Researcher: The target is the large subunit of molybdopterin synthase from Clostridiales Family XVII. Incertae Sedis: MKRYALVREPIRVEACLEDIQDPACGGQALFLGTVRNEFEGRPTRGLFYDAYPALAEKELARIGAELEAEFGVRNWVLVHRVGELAVGEVSVVVAVSAPHREAAFAACRAGIDRIKARVPIWKKELWADGGARWHDEPPAR

The starting design is a nanobody: QLQLVESGGGLVQAGGSMRLSCAASRNIEYILIGWHRQAPGKQRELVAKIYSTVIEYADSVKGRFTISRDNTKNTVYLQMNSLKVEDTAVYYCAAQRPLSSIIYWGQGTQVTVSS

Predicted complex (target, then binder):
């Protein structure tokens, strides 16, 4: 299966793995991005993800097509969660299957790197001490 | 490292027009860019932001201000028309990369609207 989505609910990771099952594929790779309890040494309690949904979905589809063309993956799943996430929750899944492991690893790595470089999703730290705004930080002087 | 340089600020009479520029040091194709302003004694507020063809404005500037971009020059513009005294502020350009919490800020440019 070839699937991309923005979701507001928790990502169903096992469903993503089911979607890449293929008798012709002996290599599978899965990347999970999870919310950490800190950013640059400052404790956080979570993250907020915002997006331009239509543009983000178009870019996810384009990345999926690139993984097929460049690495020969037979199946791919690219799912990103939006909204407020707590520490430990899964924010992104990249799942791919290919005939052999080398292509699966390379495609999975490329998939997440391109999502982080190109997909219009922005995150904001929810600091453990109560700060929580990307618009409220003044310029560094 | 993304650097932003604002230009175009200055003194203008109420009812006048002014154009601000924000030159970025890197390609802006995949970057969310916005203009913010901070008047003396007030909190900074969003004025306008642009990503690709998606544009958003603060209610206080709708119909008077236009944000645009020129990807060949890595530059974002804020055209300000029908200026009011309450538009007097330091205007900052801000940029954010996808899936990053880091916001890159310019140094700011002063806009002063006289009555």
């Amino acid at each position: 299966m070839k699937r991309y989505a923005l979701v507001r609910e928790p990502i169903r990771v096992e469903a993503c793995l089911e979607d890449i099952q293929d008798p012709a594929c002996g290599g599978q790779a899965l990347f999970l991005g999870t919310v950490r309890n800190e950013f640059e040494g400052r404790p956080t309690r979570g993250l907020f993800y915002d997006a331009y949904p239509a543009l983000a979905e178009k870019e996810l589809a384009r990345i999926g097509a690139e993984l097929e063309a460049e690495f020969g993956v037979r199946n791919w799943v690219l799912v990103h969660r939006v909204g407020e996430l707590a520490v430990g929750e899964v924010s992104v899944v990249v799942a791919v299957s290919a005939p052999h492991r080398e292509a699966a690893f390379a495609a999975c790595r490329a998939g997440i790197d391109r999502i982080k470089a190109r997909v219009p999703i922005w995150k904001k730290e929810l600091w453990a001490d109560g700060g929580a705004r990307w618009h409220d930080e003044p310029p560094a002087r | 490292q993304l650097q932003l340089v604002e230009s175009g600020g200055g003194l203008v009479q109420a009812g006048g027009s002014m154009r601000l520029s924000c030159a970025a040091s890197r390609n802006i194709e995949y970057i969310l860019i916005g203009w913010h302003r901070q008047a003396p004694g007030k909190q900074r507020e969003l004025v306008a932001k642009i990503y690709s063809t998606v544009i958003e404005y603060a209610d206080s500037v709708k119909g008077r201000f236009t944000i645009s971009r020129d990807n060949t020059k890595n530059t974002v513009y804020l055209q300000m028309n029908s200026l009011k005294v309450e538009d007097t502020a330091v205007y900052y350009c801000a940029a954010q990369r996808p899936l990053s919490s880091i916001i890159y800020w310019g140094q700011g440019t002063q806009v002063t609207v006289s009555s």

How does it sit?

Modeller: All the structures and outcomes here are computed, and none has been confirmed by experiment. Numbering is sequential along each chain, without an antibody scheme.

The binder's CDR3 lies along a target strand, with Q96 and L99 making backbone hydrogen bonds to the target's W122 and I121. L32 of CDR1 and Y51 of CDR2 also rest against W122, while Y30 of CDR1 meets the target's helical R118. The binder's I103 and framework residues H36 and W105 reach the target loop running from W134 to P139.

Researcher: What does I102K in CDR3 do?

Modeller: Computed binding is about unchanged. The isoleucine lies against the target's F39, whereas the lysine gives that up and only grazes E40. Neither contact seems decisive in this setting, and the starting design remains the incumbent.

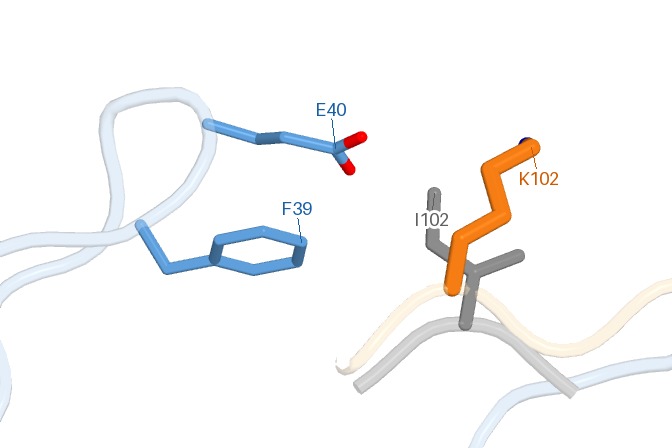
I102K beside target F39 and E40, with the old side chain in gray, the new one in orange and target residues in blue. Only one of the repeated predictions is pictured each time, with dashes for its possible hydrogen bonds; the description keeps to bonds found in a majority of the models.

Researcher: And Y51G in CDR2?

Modeller: It is predicted to bind far worse. The tyrosine nestles among the target's Y52, L55, P120 and W122. With glycine the binder has no reliable placement, so I can only infer that this largely hydrophobic patch needs a side chain to cover it.

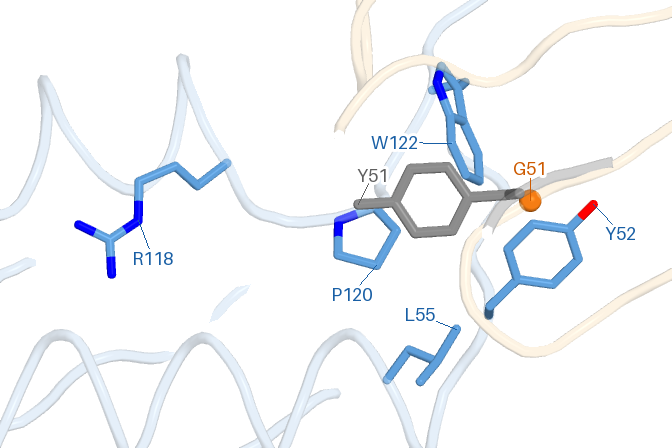
Y51G laid onto the earlier design's pose, with target Y52, L55, R118, P120 and W122.

Researcher: How does P98R in CDR3 fare?

Modeller: The calculation strongly disfavors it. Proline fits against the target's A117, R118 and V119, where a helix ends. The candidate's pose is uncertain, but arginine plausibly loosens the binder's loop and brings a bulky positive group close to R118.

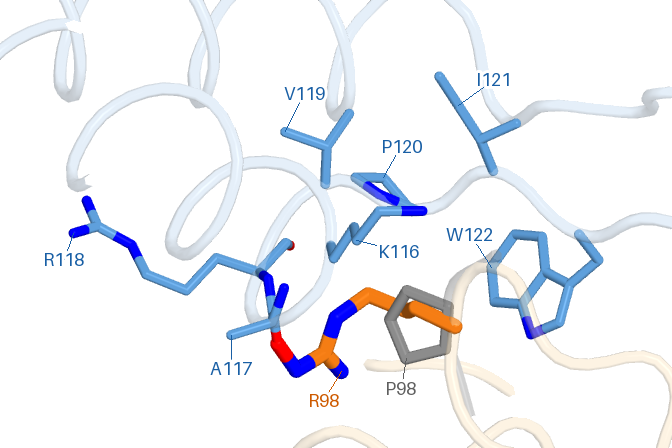
P98R with the target stretch from K116 to W122.

Researcher: What about its neighbour, with L99G?

Modeller: Computed binding goes down. Leucine occupies a pocket formed by the target's Y49, H80, I115, K116 and I121. Glycine keeps the backbone hydrogen bond to I121 but loses the packing, and the binder's I103 also comes off target W134. Backbone pairing apparently cannot make up for an empty pocket.

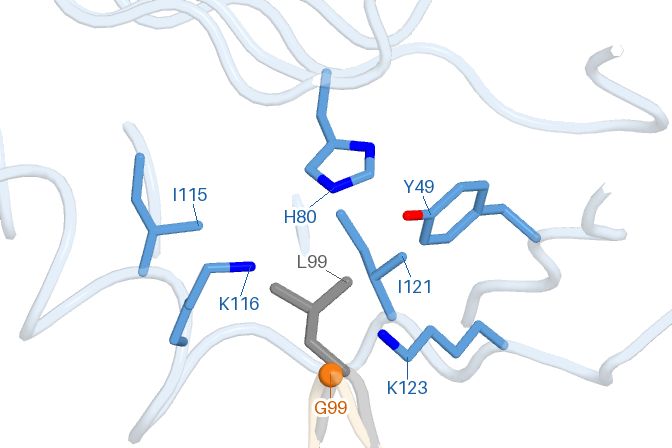
L99G among target Y49, H80, I115, K116, I121 and K123.

Researcher: Moving to CDR1, what happens with Y30Q?

Modeller: That mutation is predicted to weaken binding greatly. The tyrosine leans on the target's R118, and with glutamine no dependable arrangement emerges. An aromatic ring offers arginine a broad, flat surface, which a flexible amide probably cannot replace.

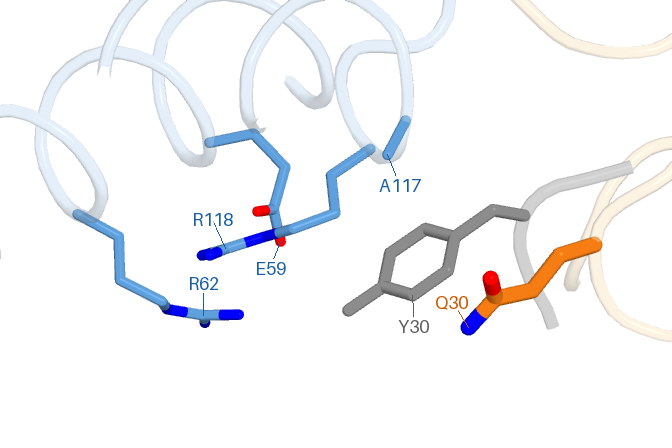
Y30Q near target E59, R62, A117 and R118.

Researcher: And a hydrophobic residue there, Y30L?

Modeller: It too is predicted to bind far worse than the incumbent, and the complex is again poorly defined. Since neither glutamine nor leucine substitutes, the contact with target R118 seems to need something particular to tyrosine, perhaps its ring, reach or hydroxyl.

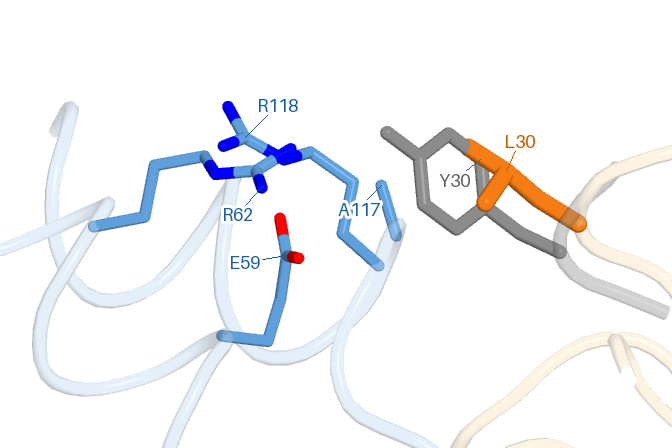
Y30L near target E59, R62, A117 and R118.

Researcher: What comes of L32F, also in CDR1?

Modeller: Computed binding falls sharply. Leucine sits against the target's W122, while the phenylalanine candidate cannot be placed with confidence. My inference is that the space beside the tryptophan is too tight for a larger, rigid ring.

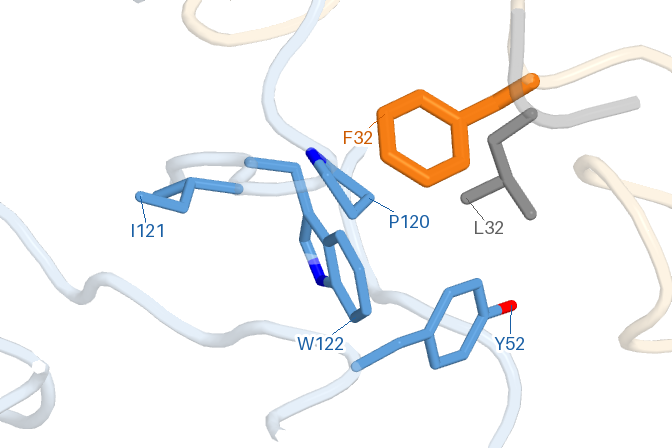
L32F with target Y52, P120, I121 and W122.

Researcher: Back in CDR2, how about Y51W?

Modeller: It is heavily disfavored by the calculation. Tyrosine's fit among target Y52, L55, P120 and W122 gives way to an uncertain pose. Taken with glycine, this suggests that the site selects for size and shape, and that being aromatic is not enough.

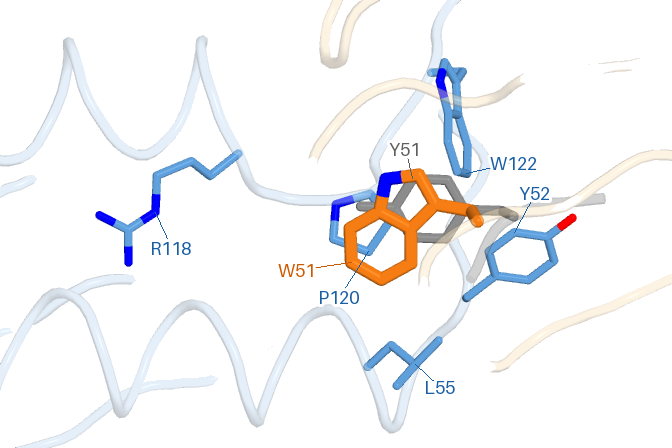
Y51W with target Y52, L55, R118, P120 and W122.

Researcher: What does I33V/S52D/E56D do across CDR1 and CDR2?

Modeller: Predicted binding stays about level, so the incumbent stands. Binder position 33 has no stable contact with either side chain, and position 52 just brushes the target's L55 before and after. The shorter D56 loses the hydrogen bond that E56 makes to target Y52, while the binder's P98 gains contact with W122. That bond may be dispensable, although the combined changes could offset one another.

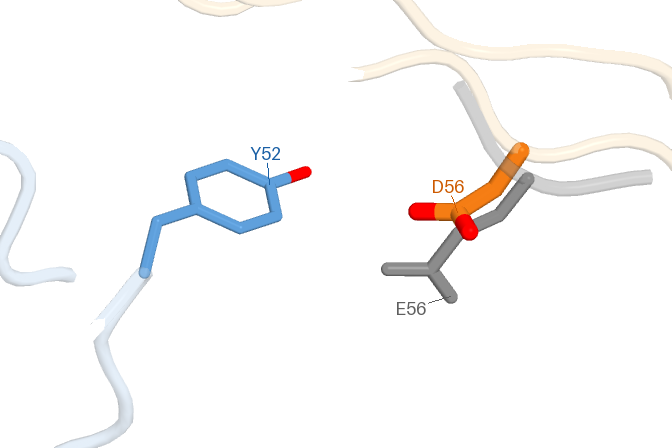
E56D beside target Y52.

Researcher: And I103Y in CDR3?

Modeller: The calculation has no real preference, and the mutation is not kept. Isoleucine contacts the target's W134, whereas tyrosine rests on H135, and the binder's S101 loses its packing against E125. It looks like an even trade along the target's loop.

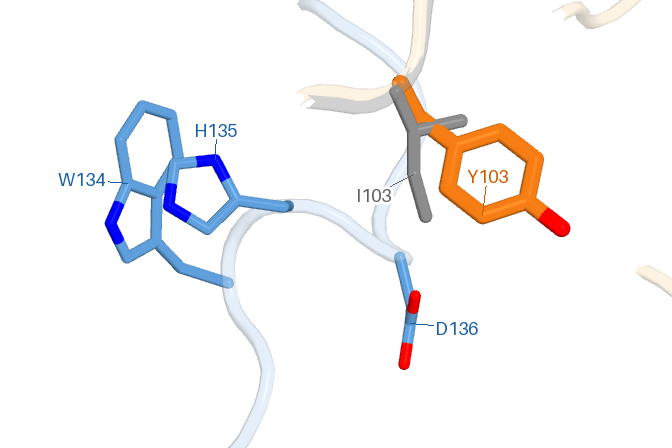
I103Y alongside target W134, H135 and D136.

Researcher: What about S101G in the same CDR?

Modeller: Computed binding drops steeply. Serine lies against the target's K123 and E125 and hydrogen bonds to E125. Glycine holds no lasting contact, and the binder's I103 loses target W134 as well. The small polar side chain probably anchors this stretch, and glycine's flexibility may add to the loss.

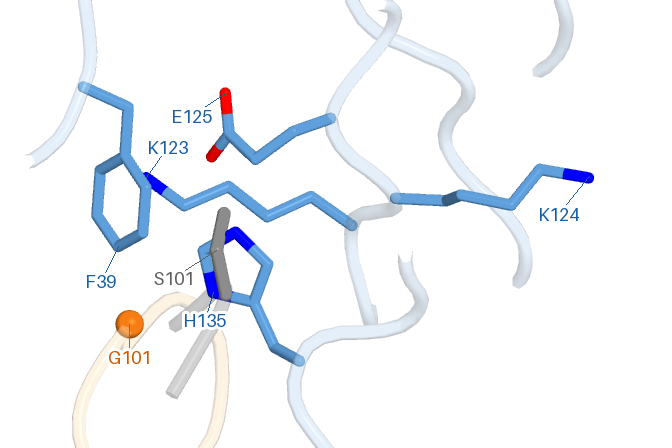
S101G with target F39, K123, K124, E125 and H135.

Researcher: How does R97P in CDR3 compare?

Modeller: It is predicted to bind better and becomes the incumbent. The contacts do not explain why: both residues merely skim the target's W122, and the binder's P98 loses its packing on V119. Proline might hold the loop in a suitable shape, or removing a positive charge might help near the target's basic residues.

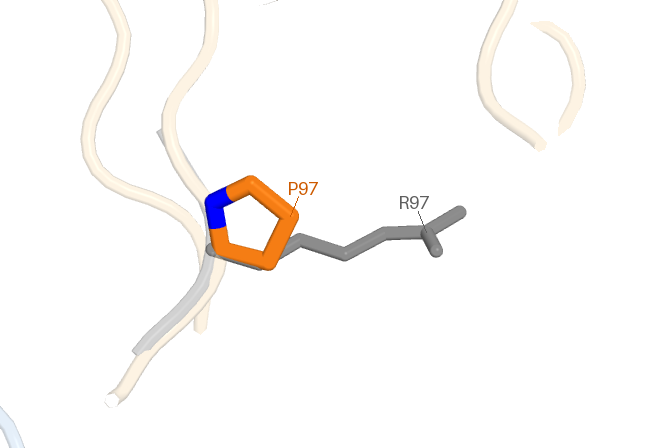
R97P, with no target residue close enough to be drawn.

Researcher: With P97 in place, what does Y51E do?

Modeller: The candidate is predicted to bind far worse, and it finds no trustworthy pose. Glutamate would put a charge where the ring covers target Y52, L55, P120 and W122. Like glycine and tryptophan, it presumably cannot reproduce tyrosine's close fit.

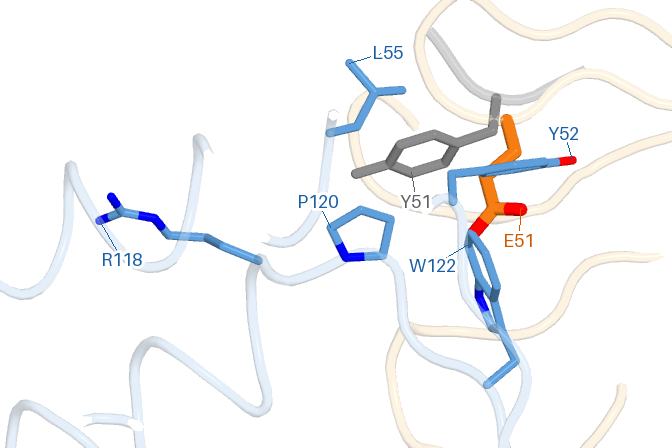
Y51E laid onto the earlier design's pose, with target Y52, L55, R118, P120 and W122.

Researcher: And L32D in CDR1?

Modeller: The calculation disfavors it by a wide margin, leaving the binder's position unresolved. Aspartate is a poor substitute for leucine against the target's W122, probably because burying its charge is costly. Together with phenylalanine, it points to a need for both nonpolar character and moderate size.

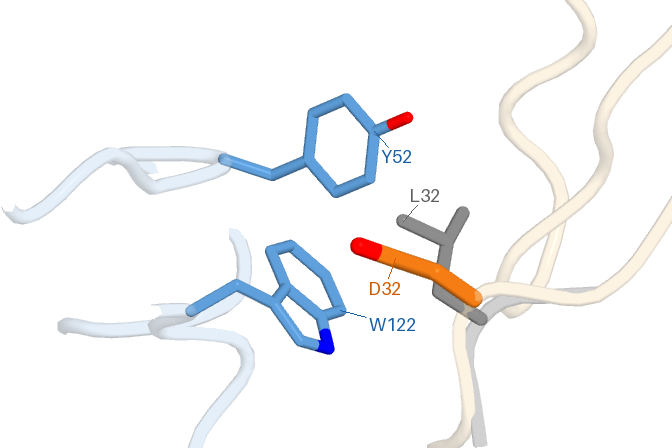
L32D laid onto the earlier design's pose, with target Y52 and W122.

Researcher: What happens with L99F in CDR3?

Modeller: Computed binding goes up, and F99 joins P97 in the incumbent. Phenylalanine keeps leucine's contacts with target Y49, H80, I115, K116 and I121, preserves the backbone bond to I121, and also reaches V119. Elsewhere, the binder's P97 gains a backbone hydrogen bond to W122, while its S101 and I102 lose packing on E125 and F39, respectively. Glycine, leucine and phenylalanine form a trend suggesting that this pocket rewards being filled.

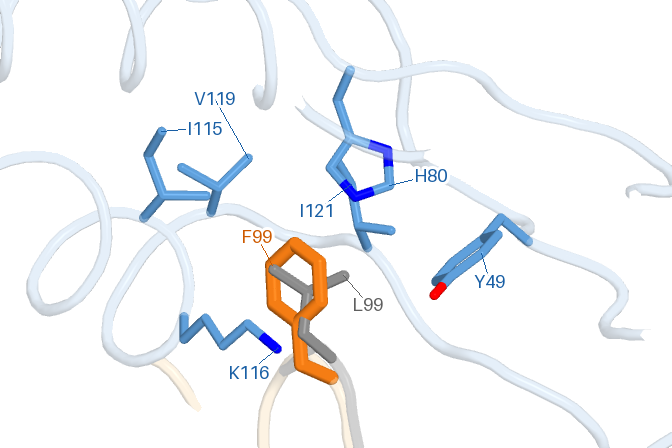
L99F among target Y49, H80, I115, K116, V119 and I121.

Researcher: What about S52D/I102K/Y104K, spanning CDR2 and CDR3?

Modeller: The combination is predicted to strengthen binding and is carried forward. The binder's D52 settles against target L55, which serine only brushes. I102 has no stable contact in the incumbent, but K102 lies against target F39 and H135 and forms a salt bridge with E40. Binder position 104 makes no persistent contact either way, and F99 loses target V119.

Lysine suits that spot chemically, with a hydrocarbon stem for the rings and a charged tip for the glutamate. Still, no single mutation can take the credit. On the starting design, I102K alone changes little, as does the other combination containing S52D.

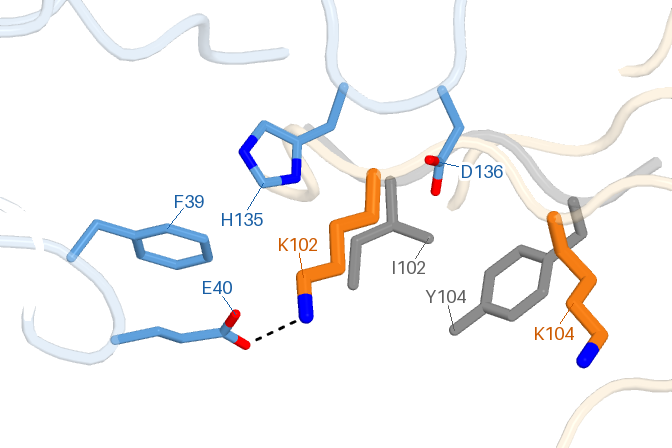
I102K and Y104K with target F39, E40, H135 and D136.

Researcher: Which design comes out best overall?

Modeller: The one carrying S52D/R97P/L99F/I102K/Y104K: QLQLVESGGGLVQAGGSMRLSCAASRNIEYILIGWHRQAPGKQRELVAKIYDTVIEYADSVKGRFTISRDNTKNTVYLQMNSLKVEDTAVYYCAAQPPFSSKIKWGQGTQVTVSS

It is predicted to bind far better than the start, and its interface is modelled with confidence. Its S101 and I103 now make backbone hydrogen bonds with the target's H135, and its framework W105 bonds to the backbone of D136. The binder's Y51 also hydrogen bonds to the backbone of target R118.

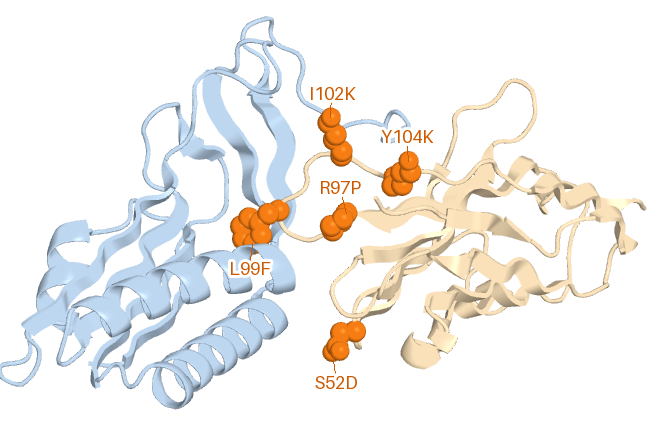
The whole final complex, with the target in pale blue, the binder in pale orange and the side chains that differ from the start as orange spheres.

Researcher: So what does this target want from a binder?

Modeller: The predictions favor a CDR3 whose backbone bonds to the target strand at I121 and W122, with a large hydrophobic residue at binder position 99, phenylalanine ahead of leucine. Around it they prefer prolines at 97 and 98, and serine at 101 to hydrogen bond with target E125. In the other CDRs they favor tyrosine at 30 against target R118, leucine at 32 against W122, and tyrosine at 51 in the patch of Y52, L55, P120 and W122.

Binder positions 102 and 103 appear more tolerant, and lysine at 102 is favored only as part of the set with D52 and K104. The predictions argue against glycine at 51, 99 or 101, larger rings or acidic side chains at 32 and 51, arginine at 98, and glutamine or leucine at 30.